Student: A phenylalanine on a helix, just ahead of a short strand, stands out at this site on archaeal dihydroneopterin aldolase. How does the nanobody meet it?

Target: MISLRDQAIFEAGIKLGALYHQFTGTPVSPESADSLERAIEESIRNQPYVESIKVRIDREVLKKNINRFGYAELNGLMLEVELLVKVGDVRVHARMRVVDGYPLMSLERVD

Starting nanobody: EVQLVESGGGLVQAGGSLRLSCVASGIDVEIDLMAWYRQPPGNERDWVATIFLRFLIYADSVKGRFTVSRDNAKNTLYLQMNSLEPEDTATYYCWDKANRIWGQGTLVTVSS

Predicted structure:
Amino acid sequence: MISLRDQAIFEAGIKLGALYHQFTGTPVSPESADSLERAIEESIRNQPYVESIKVRIDREVLKKNINRFGYAELNGLMLEVELLVKVGDVRVHARMRVVDGYPLMSLERVD
Amino acid sequence: EVQLVESGGGLVQAGGSLRLSCVASGIDVEIDLMAWYRQPPGNERDWVATIFLRFLIYADSVKGRFTVSRDNAKNTLYLQMNSLEPEDTATYYCWDKANRIWGQGTLVTVSS
Repeated sequence: MISLRDQAIFEAGIKLGALYHQFTGTPVSPESADSLERAIEESIRNQPYVESIKVRIDREVLKKNINRFGYAELNGLMLEVELLVKVGDVRVHARMRVVDGYPLMSLERVD
Repeated sequence: EVQLVESGGGLVQAGGSLRLSCVASGIDVEIDLMAWYRQPPGNERDWVATIFLRFLIYADSVKGRFTVSRDNAKNTLYLQMNSLEPEDTATYYCWDKANRIWGQGTLVTVSS
């Protein structure tokens, strides 16, 4: 039997995966990064079960990847995400962040 | 199936204005993350502007002179270009992130 806990964990995973796939490759500059962070947050926040989301584009990684035109393509090494999903009374905190050079998606807490 | 068709390019004098159109089919301009790029003669494509949801995001080189917008009923994306300079001479392309597809481009030539 599929529990609400199982469902919440699945939703958290699919939201992080969808975010990664949907937004990597998007052009971003240091000057536009704040706007893109807000756009990603708004897009995900409007989806079912999302209680809160915070997106940060690492400005140091971004600046190191800028081309001669002054922008880079967003990639996983630039992304830090905090996601809270709620299904029924179950809450899941999931995170995306770089660990040992890899944009790791992980569950932090399931209540 | 998925297709983007740009139009509205042409020859314009410095200081002038043009409006480019990108008619989309097989996608929804209201939902998709879309962008304008330009390719100056002999150069790579350069990012110009992005539109997604209510967010309009511009490269620094065009901020204040160019405006991106859309008409959801016509499934069309626009680029209004004002105060054009010779350095704006390029082929302009619209781009859809979800499908990673480009239009054929429309040439803008700005004469001095």

Tutor: That is target Phe23, numbering each chain sequentially rather than by an antibody scheme. The binder's Leu33, Phe52 and Lys97 surround it, CDR2 lies along the target helix bearing Ala39 and Glu42, and the framework reaches target Arg68, Phe69 and Tyr71. Every structure and outcome here is computed, with nothing measured in a lab. Each variant is made from the best design so far, the incumbent, and compared with it.

Student: Is binding worse or better with F55W and K97T?

Tutor: Much worse, by prediction. Binder Phe55 rests against target Arg38, Ala39 and Glu42, while Lys97 hydrogen-bonds to the backbone of target His21, Gln22 and Thr24. Tryptophan may crowd the helix, and threonine is probably too short for those bonds. The variant has no reliable placement, so its own contacts are unknown.

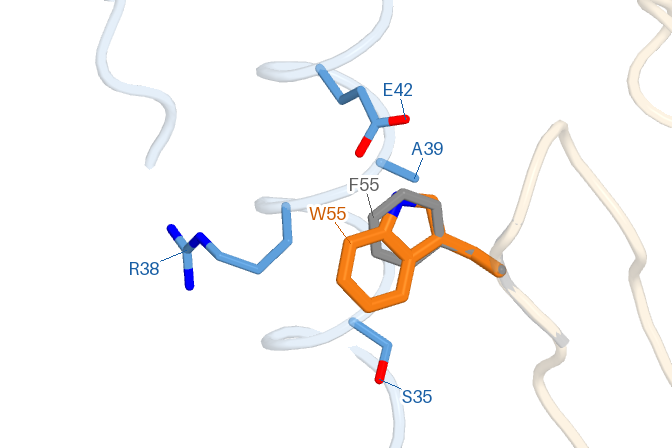
F55W overlaid on the earlier pose near target Arg38, Ala39 and Glu42, with the old side chain gray, the new orange and target residues blue. Each close-up shows one of several predicted models, with close polar atoms joined by dashes; the discussion ignores those that don't recur across predictions.

Student: What is the net effect of M34L, F55H, A98E and R100N?

Tutor: A large predicted loss, with no dependable pose. Binder Met34 and Ala98 have no steady target contact, and Arg100 only grazes target Thr24. Shrinking Phe55 to a more polar ring is the most direct interface change, but the mutations can't be separated.

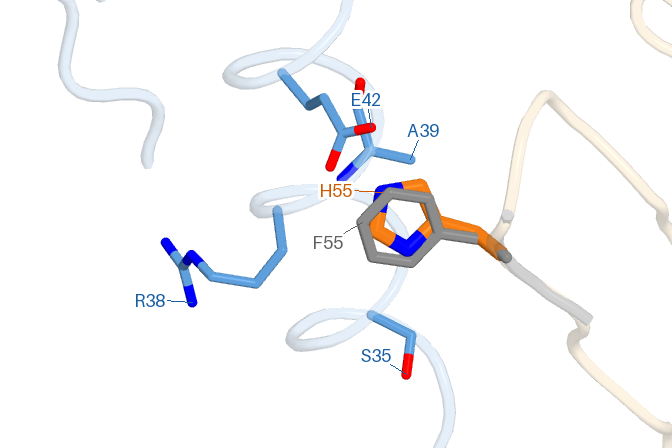
F55H overlaid near target Arg38, Ala39 and Glu42.

Student: L53Y, R54Y, F55L and K97A: good idea or bad?

Tutor: Bad; expected affinity plunges, and the docking is uncertain. Binder Leu53 touches target Ser43, and Arg54 forms a salt bridge with target Glu42. Tyrosine lacks the charge for that bridge, position 55 loses its ring, and alanine cannot replace Lys97's hydrogen bonds. Any of these could matter.

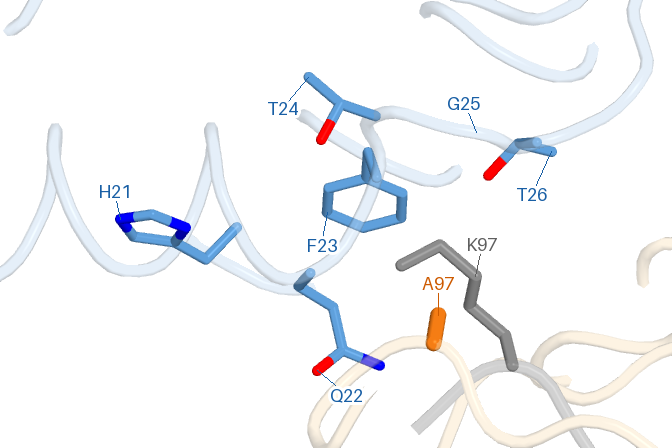
K97A beside target His21 through Thr26.

Student: Worse or better with R54H and K97P?

Tutor: Far worse in the model, which finds no convincing fit. Both mutations remove a long, positive binder side chain. Mostly neutral histidine is a poor partner for target Glu42, and proline constrains CDR3 while offering no hydrogen-bond donor to the target backbone.

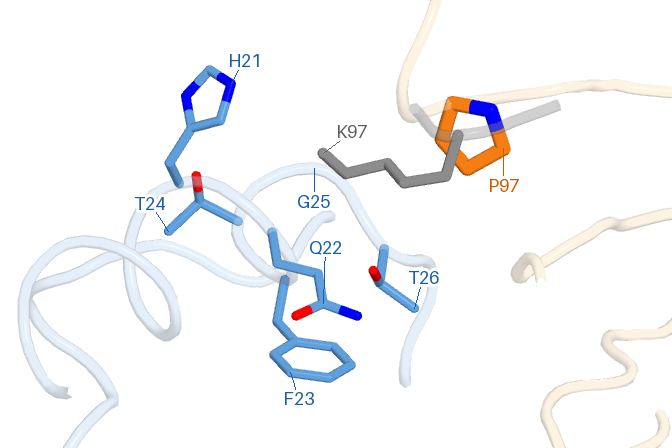
K97P overlaid beside target His21 through Thr26.

Student: What is the net effect of R100G?

Tutor: A predicted gain, so it becomes the incumbent. Binder Arg100 only brushes target Thr24, and glycine makes no steady contact. The contacts don't explain the gain, though glycine may let CDR3 settle more comfortably.

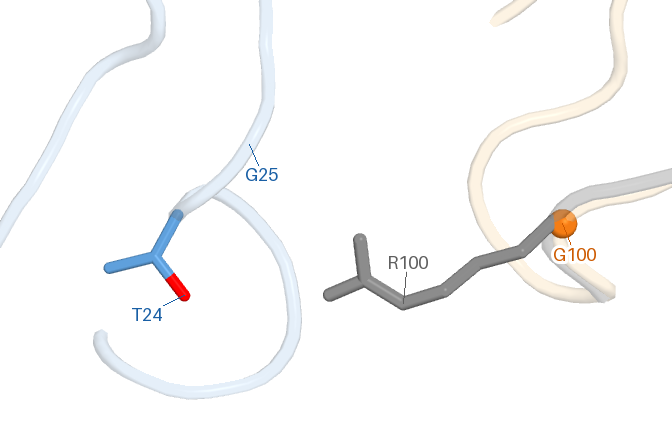
R100G near target Thr24 and Gly25.

Student: Are T50I, L53P, F55S and K97E a good idea?

Tutor: No, computed binding drops sharply and the pose becomes unreliable. Binder Thr50 just reaches target Pro27, and Leu53 now meets Glu42 as well as Ser43. Proline could distort CDR2, serine gives up Phe55's broad surface, and glutamate at 97 would likely repel backbone carbonyls that suit lysine.

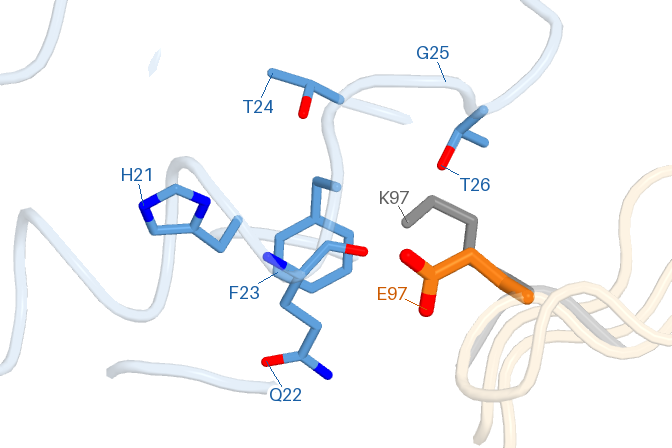
K97E overlaid beside target His21 through Thr26.

Student: Is binding worse or better with L53V and K97R?

Tutor: It is predicted to be much worse, with no settled pose. Valine shortens binder Leu53's reach toward the helix. Arginine keeps Lys97's charge, but its wide, flat tip may not fit the same backbone groups. Even conservative mutations can be costly, though neither is tested alone.

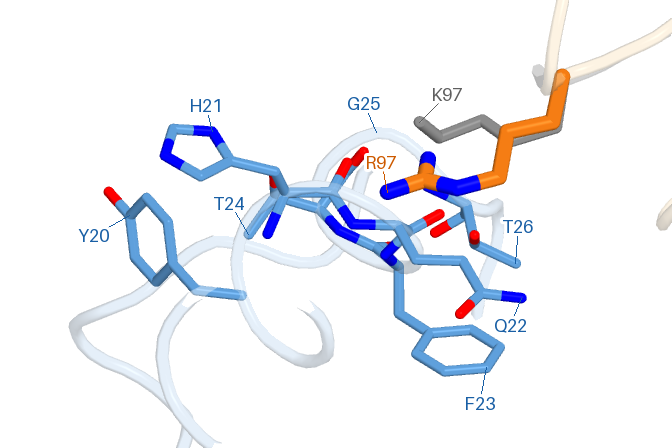
K97R overlaid beside target Tyr20 through Thr26.

Student: What is the net effect of F55H by itself?

Tutor: A large modelled loss, and here the mutation is isolated. No trustworthy pose emerges. In this incumbent, histidine apparently cannot replace the greasier ring of binder Phe55 against target Arg38, Ala39 and Glu42.

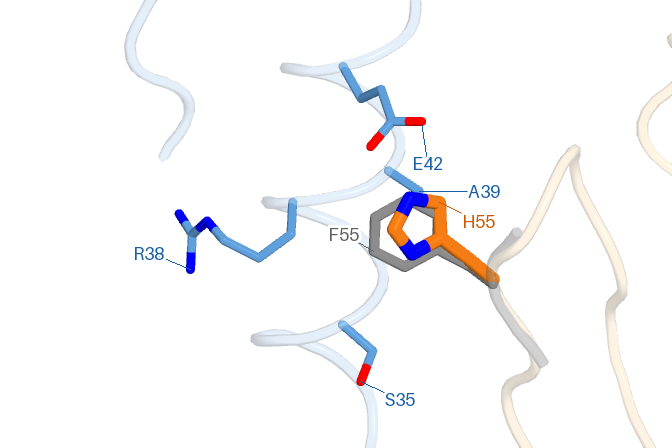
F55H overlaid near target Ser35, Arg38, Ala39 and Glu42.

Student: F52L, F55H, A98L and N99L: good idea or bad?

Tutor: Good; predicted affinity rises greatly, and all are carried forward. Binder Leu52 keeps Phe52's contacts with target Phe23 and Ala39 but leaves Ser43. His55 still lies against Arg38 and Ala39 and now hydrogen-bonds to Glu42, while binder Ile57 gains target Leu36. Neither CDR3 leucine makes steady contact.

Student: How does that square with F55H alone?

Tutor: Its effect seems to depend on its company. Perhaps the smaller Leu52 lets CDR2 seat so that histidine can donate to the carboxylate, but no single mutation can take the credit.

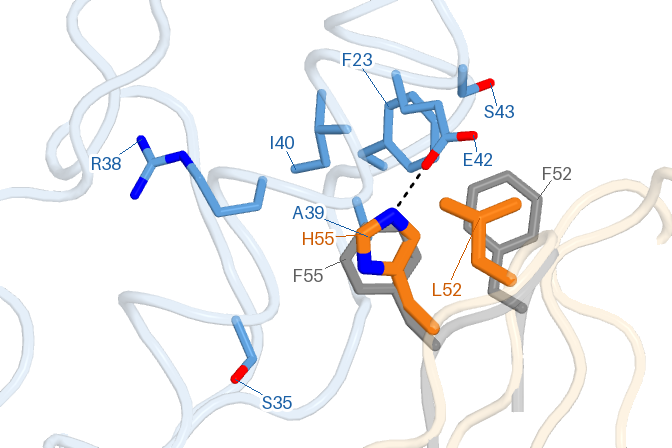
F55H and F52L among target Phe23, Arg38, Ala39, Glu42 and Ser43.

Student: Worse or better with L53R and H55M?

Tutor: Far worse, the prediction says, and no clear binding mode remains. Methionine cannot reproduce binder His55's hydrogen bond to target Glu42. Arginine at 53 might seem to suit that glutamate, but it replaces leucine's nonpolar contact and puts another positive charge beside binder Arg54.

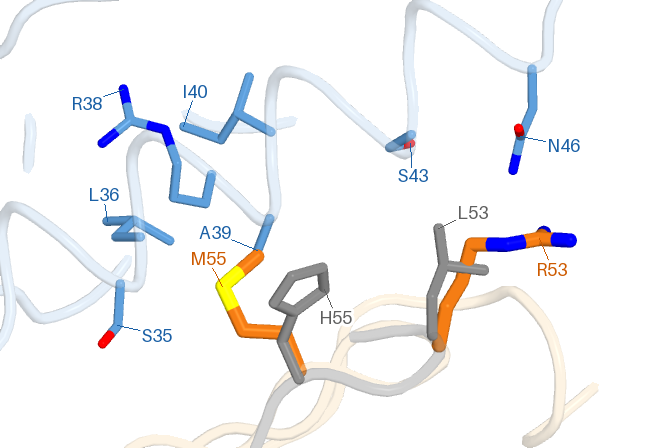
H55M and L53R overlaid near target Arg38, Ala39, Ser43 and Asn46.

Student: What is the net effect of L52V, L53K, R54G and I57T?

Tutor: A heavy computed loss, without a credible pose. Valine may fall short of target Phe23, glycine removes the salt bridge to Glu42, and lysine next door evidently doesn't compensate. Threonine also offers target Leu36 less nonpolar surface than binder Ile57 does.

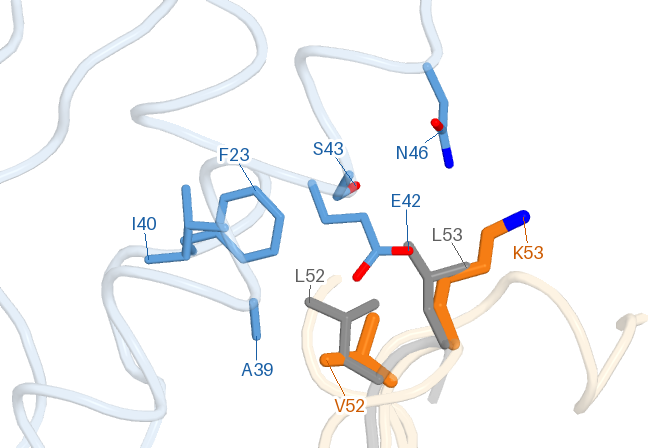
L53K and L52V overlaid near target Phe23, Ala39, Glu42 and Ser43.

Student: Are L33Y, L53Q, R54G and I57P a good idea?

Tutor: No, expected binding collapses and the placement is uncertain. Binder Leu33 sits against target Phe23 and Thr26, where tyrosine may be too bulky. Position 53 turns polar, the salt bridge goes again, and proline could bend the backbone where Ile57 meets target Ser32, Ser35 and Leu36.

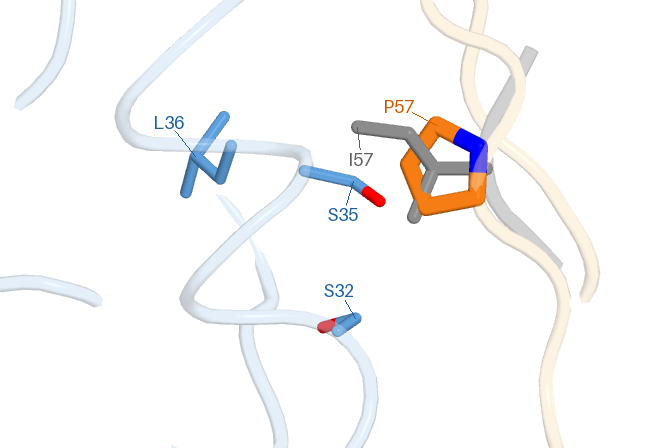
I57P overlaid near target Ser32, Ser35 and Leu36.

Student: Is binding worse or better with R54H and I57V?

Tutor: Much worse in the model, with no firm pose. Valine trims just a methyl group from binder Ile57, so I suspect the loss of Arg54's pairing with target Glu42, though these mutations arrive together.

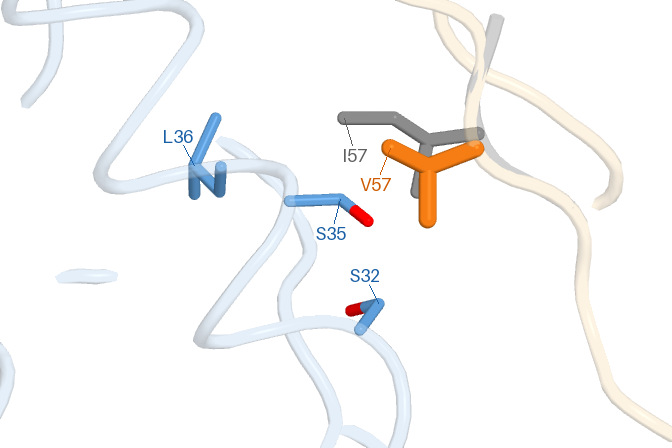
I57V overlaid near target Ser32, Ser35 and Leu36.

Student: What is the net effect of L33S, L52I, I57S and W95N?

Tutor: A large predicted loss, and the docking is doubtful. Small polar residues replace binder Leu33 against target Phe23, Ile57 against Leu36, and Trp95 against Pro27. That presumably strips away much hydrophobic contact, obscuring any effect of the different branching at 52.

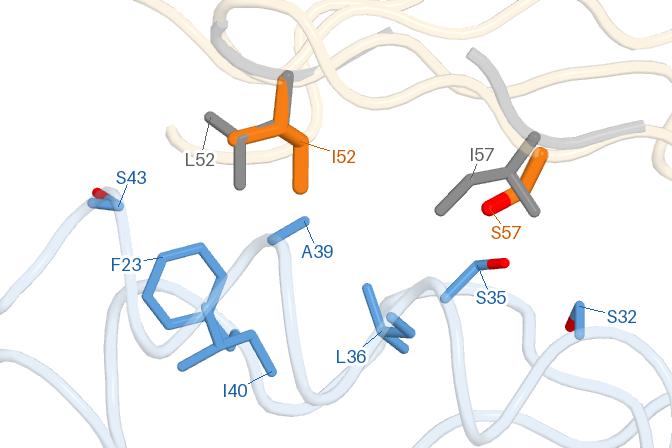
L52I and I57S overlaid near target Phe23, Ser35, Leu36 and Ala39.

Student: I31N, L98E, L99G and G100N: good idea or bad?

Tutor: Bad; modelled affinity falls steeply, leaving no reliable pose. None of these binder positions steadily touches the target, so contacts give no explanation. Rewriting the stretch just after Lys97 might reshape CDR3 and displace that lysine.

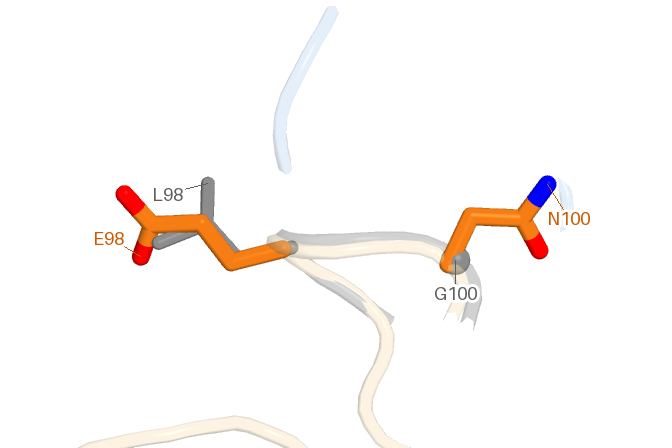
G100N and L98E overlaid on the earlier pose, with no target residue close enough to draw.

Student: Worse or better with I31N and D32R?

Tutor: Better, by prediction, and this pair joins the incumbent. These CDR1 positions have no steady target contact before or after, so the cause is unclear; loop shape or overall charge may contribute. It does suggest that I31N alone was not what sank the previous variant.

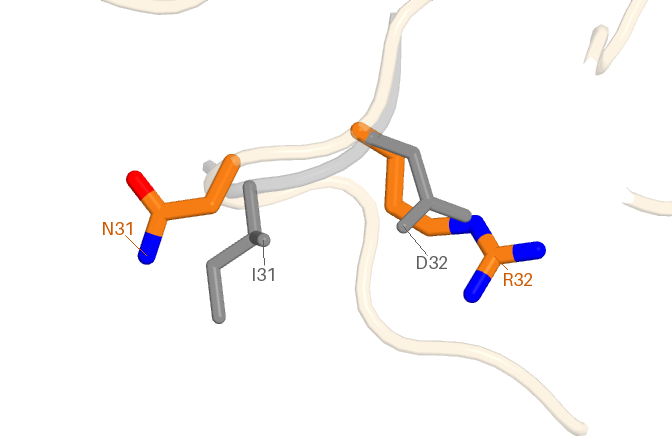
I31N and D32R, with no target residue close enough to draw.

Student: What is the net effect of T50V, L52W, R54K and H55W?

Tutor: A large computed loss, although new contacts appear. Binder Val50 rests on target Thr26 and Pro27, Trp52 trades Ala39 for Gln22 and a hydrogen bond to Ser43, and binder Tyr37 and Arg45 reach target Tyr71. But Lys54 makes no salt bridge, and Trp55 touches Glu42 without hydrogen-bonding. Binder Leu53 leaves the helix, and Glu44 loses target Phe69. The big rings seem to shift the binder, and the new contacts apparently don't repay the lost hold on Glu42.

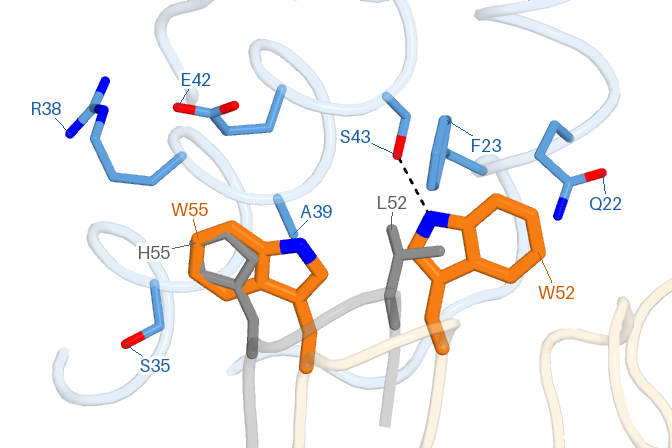
L52W and H55W among target Gln22, Phe23, Ala39, Glu42 and Ser43.

Student: Are L52Y and L98N a good idea?

Tutor: No, predicted binding drops a long way, and no convincing pose survives. In this incumbent binder Leu98 touches target Gln22, a contact asparagine may weaken. Tyrosine also puts a ring and hydroxyl where Leu52 meets target Phe23 and Ala39.

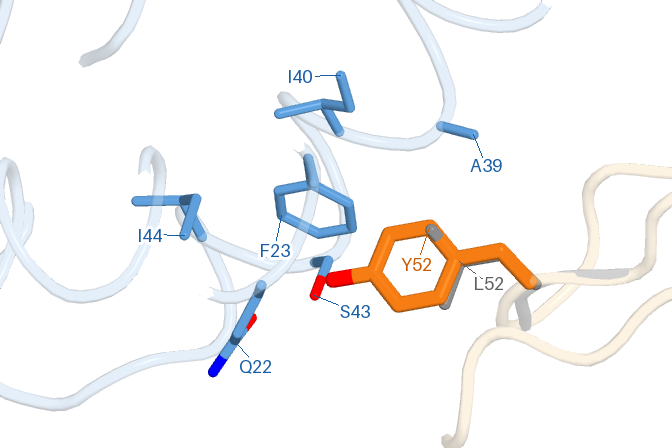
L52Y overlaid near target Gln22, Phe23, Ala39 and Ser43.

Student: Is binding worse or better with L52Y alone?

Tutor: Far worse in the prediction, again with uncertain placement, so the loss doesn't require L98N. The starting binder accommodates phenylalanine here, so a ring is not excluded outright. The added hydroxyl may suit this nonpolar spot poorly, or the incumbent may leave less room.

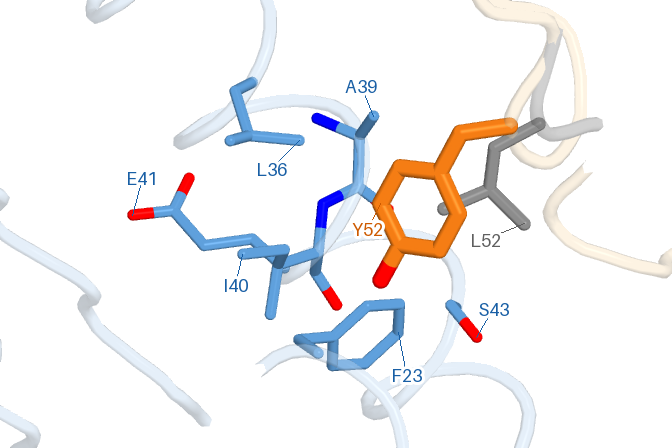
L52Y overlaid near target Phe23, Leu36, Ala39 and Ile40.

Student: Which design comes out best overall?

Tutor: The one carrying I31N, D32R, F52L, F55H, A98L, N99L and R100G. It is predicted to bind far better than the start, with a confidently modelled interface.

Final nanobody: EVQLVESGGGLVQAGGSLRLSCVASGIDVENRLMAWYRQPPGNERDWVATILLRHLIYADSVKGRFTVSRDNAKNTLYLQMNSLEPEDTATYYCWDKLLGIWGQGTLVTVSS

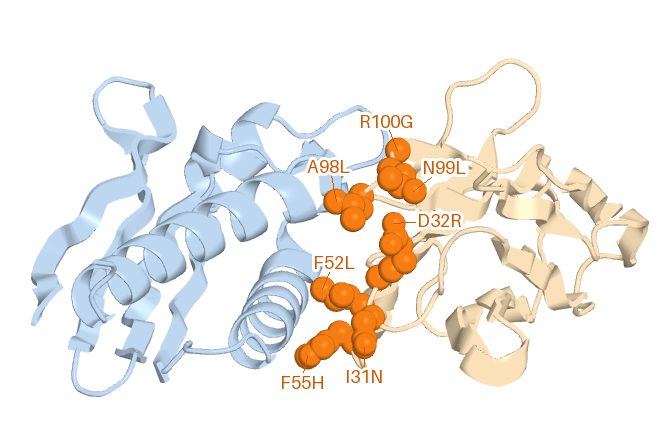
The whole final complex, with the target pale blue, the binder pale orange and side chains that differ from the start as orange spheres.

Student: So what does this target want from a binder?

Tutor: The predictions favor nonpolar side chains around target Phe23, namely leucines at binder 33 and 52, with Leu53 and Ile57 along the helix and Trp47 and Trp95 against target Pro27. They favor Lys97 for bonding to the backbone at target His21 and Thr24, and Arg54 for pairing with Glu42. His55 adds a hydrogen bond to that glutamate, but is favored only as part of the set with Leu52, Leu98 and Leu99. Binder Asn43, Glu44 and Asp46 hold the edge at target Arg68 and Phe69. Away from direct contact, Gly100 and the Asn31 and Arg32 pair are preferred.

They argue against tyrosine at 52 and against introducing His55 alone. Every variant replacing Arg54 or Lys97 also fares much worse, even with the charge kept, as do those putting polar residues or proline at 53 or 57. Those mutations always come with others, so the case for avoiding them rests on a recurring pattern.